# Side-chain edits to a nanobody against an acyl-CoA thioester hydrolase

A tryptophan on a helix is the landmark of this site on an acyl-CoA thioester hydrolase from Pseudomonadota. Two glutamines and an aspartate share its helix, and aliphatic residues lie nearby. The binder is a 124-residue nanobody (VHH). All structures and binding changes described here are computational predictions, not observations.

Target sequence: MPQAPNWDRPAPFTMDFSVNSSHIDGIGHVNNAVYVDWCQQAGWSHSLALDLNLEDYRRLDAAMVIRRADYDYILSAYVGQECVMGTWLTASDGKLIMERQFQLQRKIDGKTLLRATWQLVSVRMSNGKPRRMPPEFIHRYGQAVVSTPQQF

Starting binder: QVQLQESGGGLVQAGGSLRLSCATSTHDLDRYTFAWFRQAPGKEREFVAVLFSTGVVKDYANSVKNRFTISRDNAKNTVYLQMNSLKPEDTAVYYCAADPAGKVDFFKLPFDNWGQGTQVTVSS

Co-folded model of the target and the binder:
């Protein structure tokens, strides 16, 4: 019986993922690199939902890029398991820095498999150097910031 | 490294359709992000579409949104670009590109693996 998700914060952006055989490493569980890829896809999908896509980044000559990422691998996942990733923008200084969090849960039992945090920095796409967020980033991402954790 | 070979290009009248194919050497499309780029004569190579490793997350250049669709067929190890409502400005060599899934350097979009390209010519 699936359990309701127990998210760390309200109002996550969510994305579903299925574990298949291509995700399994030689020790029989999901390769940690797969979780990193899933975080990437969830983050990208969240930006698309906020009306920011690759062409917008190129036009603005700006992107939010990872400066630091922390991944906490809590439980293994196995072939045939269904998972849901939740992600939140948890902080923005409106200038250079944002923070994003992730929580991956297994649908069948509601267990958290992974927690992750990204520190993101606004950079100029043309040269990779820091630059102030354009107004579109401040507006689009800022309206999505969720800073309050839920009680367990 | 994954090898990529495009096909399906040709000459088509404006308003027509073409489907490009990108045959891949991998047996596991889920390990890669795939993209299509195009280059018209005298212009820089430009992004057309990207498909992430799940086959679900996609993004498109604004000039091709609602006209082009990126997709894949895992059984055939092939990525596709369906091009509808073609315009003369879509004339270009189209390239398939791939990188391993989870690569974090999105803003550069430099792909390490490229096909040889297939010519699409749209007559007015």
């Amino acid at each position: 019986m699936p359990q309701a998700p127990n998210w760390d914060r309200p109002a996550p952006f969510t994305m579903d993922f299925s574990v298949n055989s291509s995700h399994i490493d030689g020790i029989g569980h999901v390769n940690n690199a797969v979780y990193v890829d899933w975080c990437q896809q969830a983050g990208w999908s969240h930006s698309l939902a906020l009306d920011l896509n690759l062409e917008d980044y190129r036009r603005l000559d700006a992107a939010m890029v990872i400066r630091r990422a922390d991944y906490d691998y809590i439980l293994s996942a196995y072939v045939g398991q269904e998972c849901v990733m939740g992600t939140w923008l948890t902080a923005s200084d409106g200038k250079l820095i944002m923070e994003r969090q992730f929580q991956l849960q297994r649908k069948i039992d509601g267990k958290t498999l992974l927690r992750a945090t990204w520190q993101l920095v606004s950079v100029r796409m043309s040269n990779g150097k820091p630059r102030r967020m354009p107004p579109e980033f401040i507006h689009r991402y800022g309206q999505a910031v969720v800073s309050t954790p839920q009680q367990f | 490294q994954v090898q990529l070979q495009e096909s399906g290009g040709g000459l088509v009248q404006a308003g027509g359709s073409l489907r490009l194919s990108c045959a891949t050497s991998t047996h596991d499309l889920d390990r890669y992000t795939f993209a299509w780029f195009r280059q018209a004569p005298g212009k820089e190579r430009e992004f057309v579409a990207v498909l992430f490793s799940t086959g679900v997350v996609k993004d498109y250049a604004n000039s091709v949104k609602n006209r082009f669709t990126i997709s894949r067929d895992n059984a055939k190890n092939t990525v596709y670009l369906q091009m509808n409502s073609l315009k003369p400005e879509d004339t270009a060599v189209y390239y398939c590109a791939a990188d391993p899934a989870g690569k974090v350097d999105f803003f550069k979009l430099p792909f390490d693996n490229w096909g040889q390209g297939t010519q699409v010519t749209v007559s007015s």

Numbering is sequential along each chain and follows no antibody scheme. Initially, the binder's CDR1 lies by target Asn20 and Ser22, CDR2 meets the helix bearing Trp44, and CDR3 reaches from that helix toward Val65. Each round edits the baseline, meaning the best design so far, and is compared with it.

## 1. S53Y

The prediction for S53Y is a large setback. In the baseline, binder Ser53 of CDR2 hydrogen bonds to target Asp37 and Gln41. The variant has no reliable modelled pose, so its contacts are unknown. A tyrosine ring probably cannot fit where a small hydroxyl serves these polar neighbours. Ser53 stays.

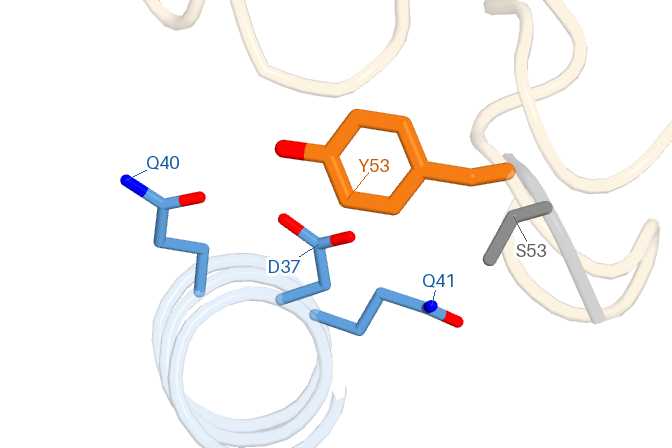
Close-up of S53Y with target Asp37, Gln40 and Gln41; in the close-ups, old side chains are gray, new ones orange and target residues blue. Dashes in these pictures mark polar contacts in a single prediction; the text follows the consensus of the predictions, so the two can differ.

## 2. F52Y/D59F

With F52Y/D59F, the binder is predicted to bind far more loosely. In CDR2, Phe52 rests against target Gln40, Gln41 and Trp44, while Asp59 touches target Asn53 and hydrogen bonds to the backbone of target Leu54. The variant cannot be placed with confidence. Phenylalanine at 59 cannot keep that side-chain bond, and the added hydroxyl at 52 may crowd the helix, but these effects cannot be separated. Neither edit is kept.

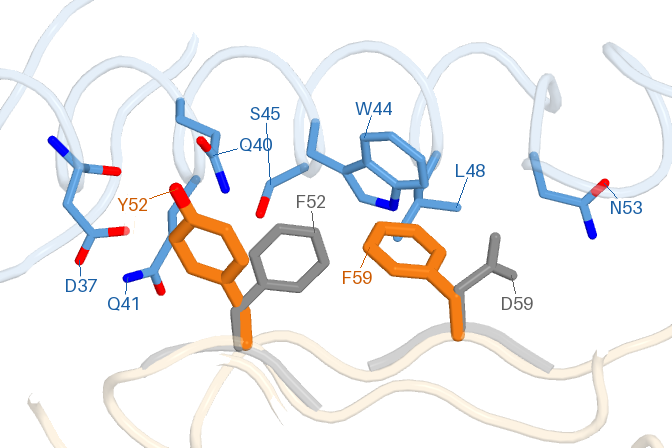
F52Y/D59F laid onto the baseline pose, with target Asp37, Gln40, Gln41, Trp44, Ser45, Leu48 and Asn53.

## 3. R31Y/D59L

R31Y/D59L is expected to lower affinity sharply. Binder Arg31 in CDR1 hydrogen bonds to the backbone of target Ser22, and Asp59 to that of target Leu54. Again, no dependable pose emerges. This round and the previous one both put a nonpolar residue at 59, which suggests a need for its carboxylate, although each includes another edit. The baseline stands.

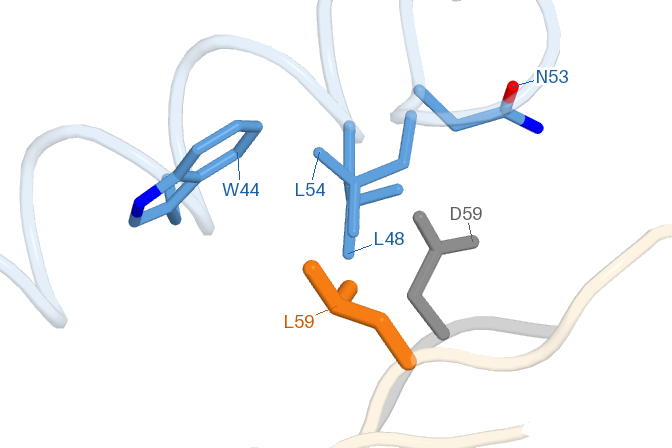
D59L with target Trp44, Leu48, Asn53 and Leu54.

## 4. D30T

For D30T, the computed result is a setback. Binder Asp30 in CDR1 hydrogen bonds to target Asn20 and Ser22, whereas threonine retains only the bond to Ser22. A branched carboxylate seems better able to span these partners than a shorter side chain ending in a hydroxyl. Asp30 is retained.

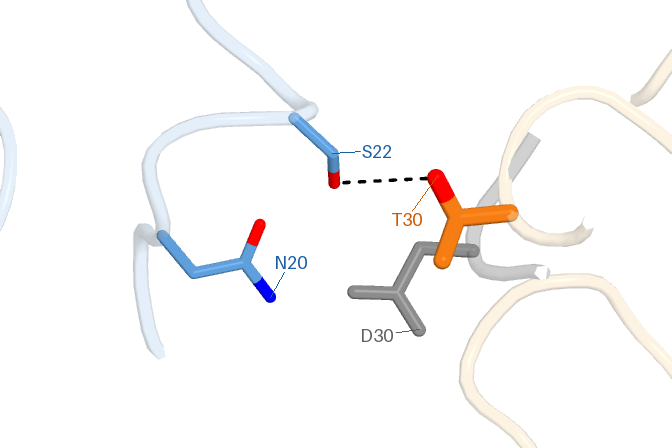
D30T with target Asn20 and Ser22.

## 5. F106D

The F106D variant is predicted to bind more loosely. Binder Phe106 in CDR3 lies against target Trp44, while the aspartate touches Gln40 instead. Neighbouring binder Phe107 also loses contact with target Gly128. The likely cost is the exchange of aromatic packing for a charged group that is hard to bury. The edit is dropped.

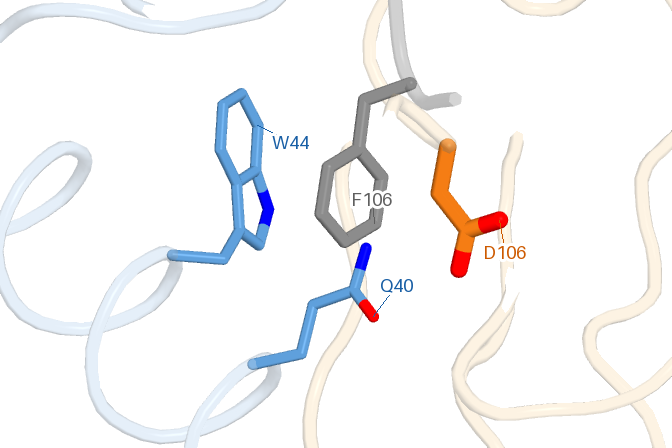
F106D with target Gln40 and Trp44.

## 6. R31L/V57L

R31L/V57L is expected to raise affinity. Binder Leu31 gives up arginine's backbone hydrogen bond but still leans on target Ser22. In CDR2, Val57 touches target Met15 and Gln41, whereas the longer leucine lies along Gln41, Trp44 and Ser45. Binder Phe107 also shifts from target Val123, Met125 and Gly128 toward Leu54 and Ala63.

Better coverage of the tryptophan is a plausible explanation, though neither edit is tested alone. Both enter the baseline.

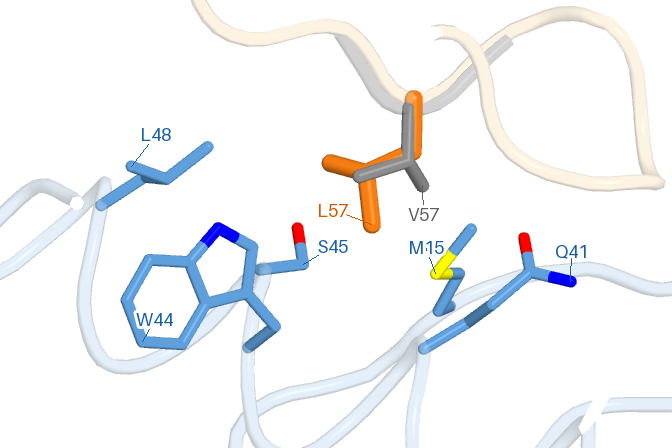
V57L with target Met15, Gln41, Trp44, Ser45 and Leu48.

## 7. T54N/L57V

The modelled outcome of T54N/L57V is a large setback. Binder Thr54 in CDR2 touches target Phe17 and hydrogen bonds to Gln41, and Leu57 covers the helix at Trp44. The variant yields no trustworthy pose. Valine at 57 is compatible with a defined pose in the starting design, so suspicion falls on asparagine or on the combination. Both edits are discarded.

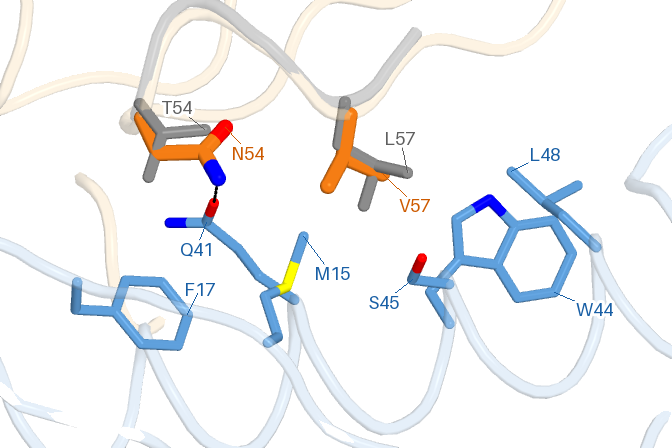
T54N/L57V with target Met15, Phe17, Gln41, Trp44, Ser45 and Leu48.

## 8. V56I/K108F

With V56I/K108F, binding is predicted to tighten. Binder position 56 in CDR2 makes no persistent target contact with either side chain. In CDR3, Lys108 only grazes target Val65, whereas phenylalanine settles against Met125 and Gly128. The backbone of binder Gly102 also gains a hydrogen bond to target Gln40.

A hydrophobic side chain should suit this patch better than lysine, but an indirect contribution from Ile56 cannot be excluded. Both edits are carried forward.

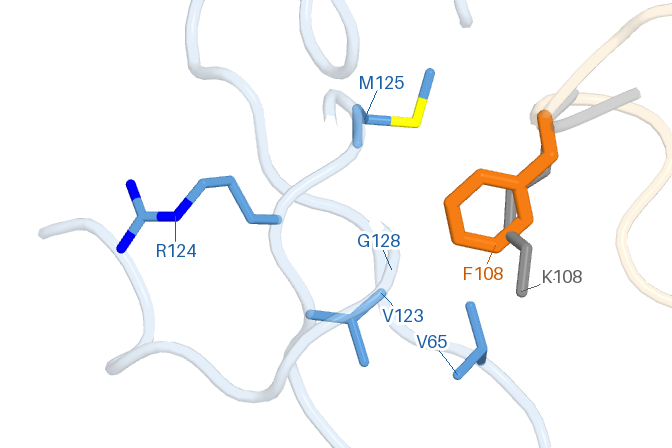
K108F with target Val65, Val123, Arg124, Met125 and Gly128.

## 9. T33I/T54N

T33I/T54N is expected to reduce affinity greatly. Binder position 33 in CDR1 has no stable target contact before or after. Asn54 keeps threonine's hydrogen bond to target Gln41 but loses its contact with Phe17. Binder Leu57 gains target Met15, while CDR3 loses contacts with target Gln40, Val65 and Leu54.

Both variants containing Asn54 fare badly, consistent with a role for threonine's methyl group, although T33I may also disturb the loops. The baseline is unchanged.

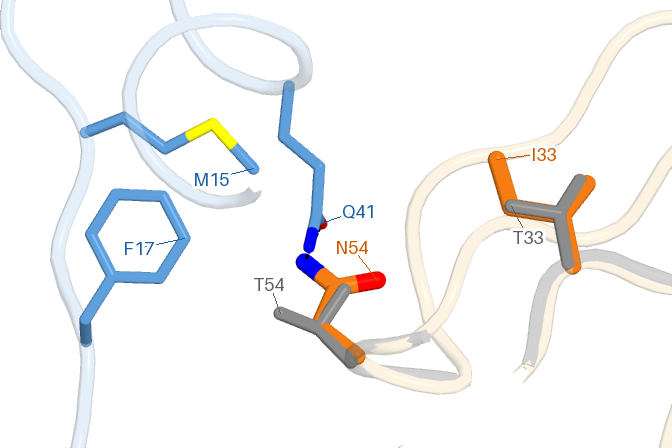
T33I/T54N with target Met15, Phe17 and Gln41.

## 10. F108L

F108L is a predicted improvement. Binder Phe108 touches target Met125 and Gly128, whereas leucine sits between Val65 and Met125. Neighbouring binder Phe107 also regains Met125. This patch therefore seems not to need an aromatic ring at 108, and the smaller aliphatic side chain may let both residues fit more closely. Leu108 joins the baseline.

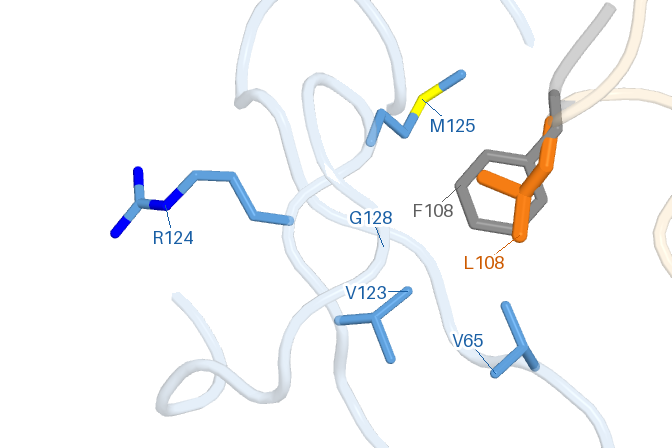
F108L with target Val65, Val123, Arg124, Met125 and Gly128.

## 11. S53L/L57Y

The S53L/L57Y variant is predicted to bind much more loosely. It removes the binder hydroxyl that bonds to target Asp37 and Gln41, and puts a large ring in place of the leucine beside Trp44. Its pose is too uncertain to interpret. The result agrees with round 1 in suggesting little room at 53, but Tyr57 may share the cost. Neither edit is adopted.

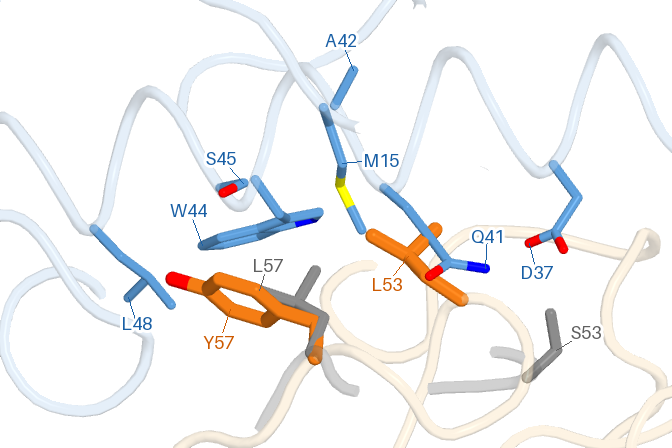
S53L/L57Y laid onto the baseline pose, with target Met15, Asp37, Gln41, Ala42, Trp44, Ser45 and Leu48.

## 12. F52R

F52R is expected to lower affinity steeply. In this baseline, binder Phe52 nestles against target Gln41 and Trp44. With arginine, no convincing arrangement of the complex is found. Arginine can stack on tryptophan, but its charge and flexibility probably make it a poor substitute for a nonpolar ring here. Phe52 remains.

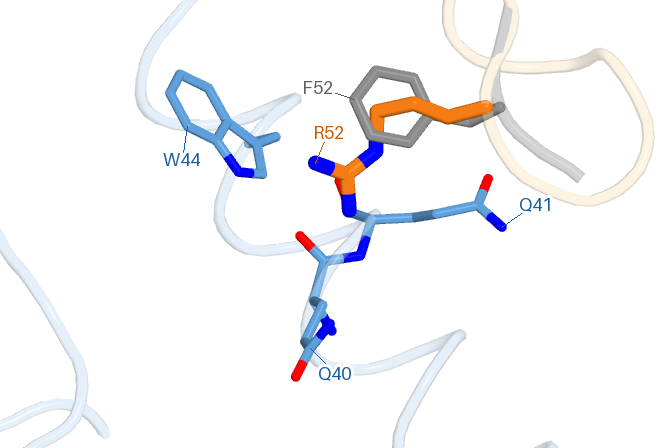
F52R laid onto the baseline pose, with target Gln40, Gln41 and Trp44.

## 13. V104L

In the model, V104L is an essentially neutral change. Binder Val104 in CDR3 merely brushes target Gln40 and Ile66, and leucine makes firmer contact with Ile66. The contacts do not explain why this added packing brings no benefit. The baseline keeps valine.

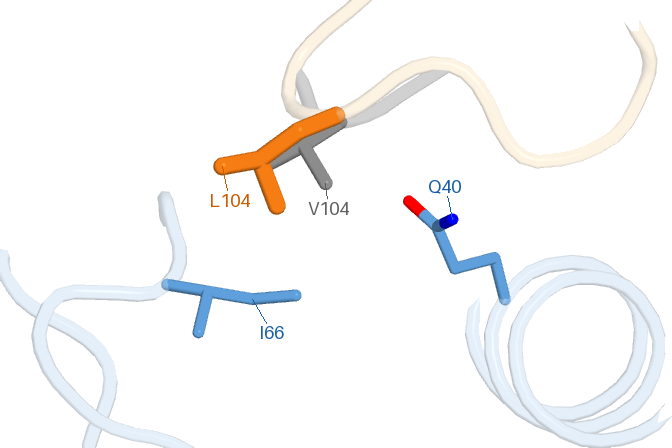
V104L with target Gln40 and Ile66.

## 14. T54E

With T54E, binding is predicted to loosen. Binder Glu54 still touches target Phe17, adds packing against Trp38, and hydrogen bonds to His23 and Trp38. However, it abandons Gln41 and brings a negative charge close to target Asp37. Binder Asp59 gains target Leu48, but binder Asp28, Ala101 and Phe107 lose target Ser22, Asp37 and Met125, respectively.

Charge repulsion and the lost contacts probably outweigh the new bonds. Thr54 stays.

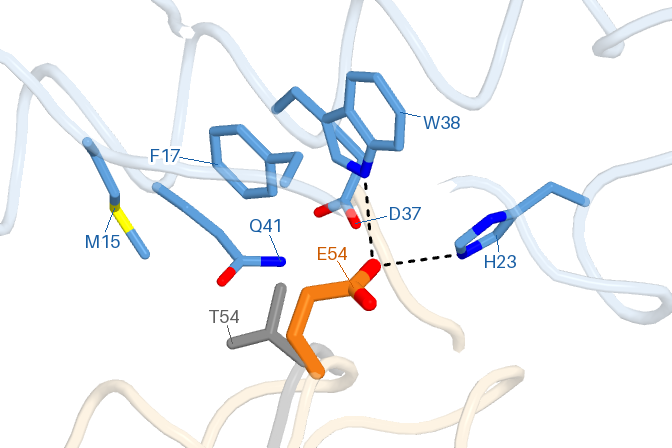
T54E with target Met15, Phe17, His23, Asp37, Trp38 and Gln41.

## 15. L31H/K103E

L31H/K103E is expected to weaken binding greatly. Binder His31 keeps leucine's contact with target Ser22 and adds a hydrogen bond to its backbone. In CDR3, position 103 bonds to target Gln40 through its own backbone both before and after. Binder Asp30 and Asp59 gain contacts with target Ser22 and Leu48, respectively, while binder Asp28 loses Ser22, Ala101 loses Asp37, and Gly102 loses its bond to Gln40.

These shifts do not readily explain so large a loss. The charge reversal may disfavour the loop's approach to target Asp37, but it is not tested alone. Both edits are dropped.

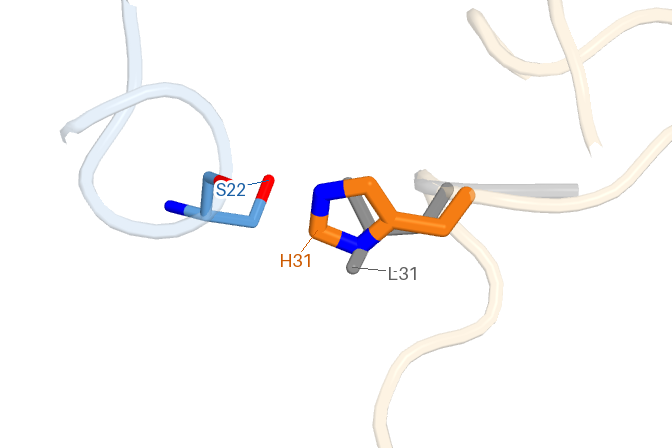
L31H with target Ser22.

## 16. S53P/D59G

The prediction for S53P/D59G is a large setback. These CDR2 edits remove the side chains that hydrogen bond to target Asp37, Gln41 and the Leu54 backbone, and the variant has no well-defined pose. Proline restricts the backbone and glycine loosens it, so the loop's shape may also suffer. The contributions cannot be separated, and the baseline stands.

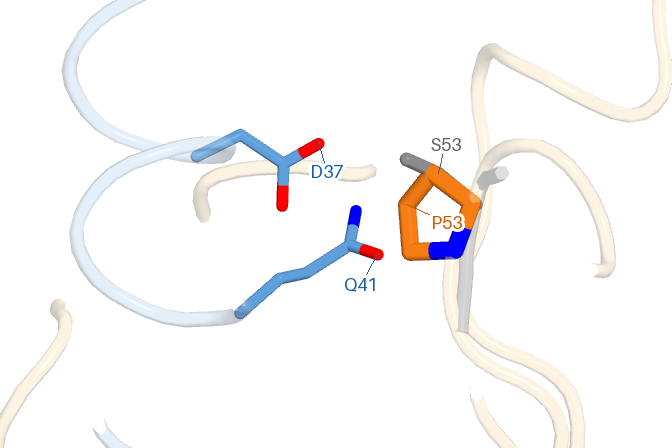
S53P laid onto the baseline pose, with target Asp37 and Gln41.

## The resulting design and what the site favours

The best design comes from round 10 and carries R31L/V56I/V57L/K108L. It is predicted to bind far better than the starting nanobody, with a confidently modelled interface.

Final binder: QVQLQESGGGLVQAGGSLRLSCATSTHDLDLYTFAWFRQAPGKEREFVAVLFSTGILKDYANSVKNRFTISRDNAKNTVYLQMNSLKPEDTAVYYCAADPAGKVDFFLLPFDNWGQGTQVTVSS

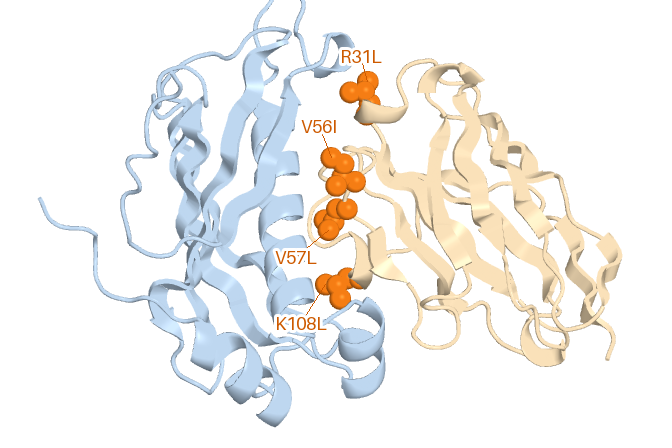
The whole final complex, with the target pale blue, the binder pale orange and side chains that differ from the start as orange spheres.

The predictions favour small polar side chains where CDR2 meets target Asp37 and Gln41. Binder Ser53 bonds to both, and Thr54 combines a bond to Gln41 with packing against Phe17. Binder Asp30 bridges target Asn20 and Ser22. Asp59, with framework Asn62, holds the target's Asn53 to Glu55 stretch, although the evidence for Asp59 comes only from paired edits.

Elsewhere, the predictions favour hydrophobic coverage. Binder Phe52, Leu57 and Phe107 surround target Trp44, and Phe106 ends up against target Leu54. At binder 108, leucine suits target Val65 and Met125 better than phenylalanine. The CDR3 backbone adds hydrogen bonds to target Asp37 and Gln40. Leu31 and Ile56 are compatible with this interface, but their individual value is unresolved.

The changes to avoid, on these predictions, are bulk at binder 53, charged replacements for Phe52 or Phe106, an acid at 54 near target Asp37, and loss of the carboxylate at 30 or, less certainly, 59. A new hydrogen bond or packing contact does not by itself ensure better predicted binding.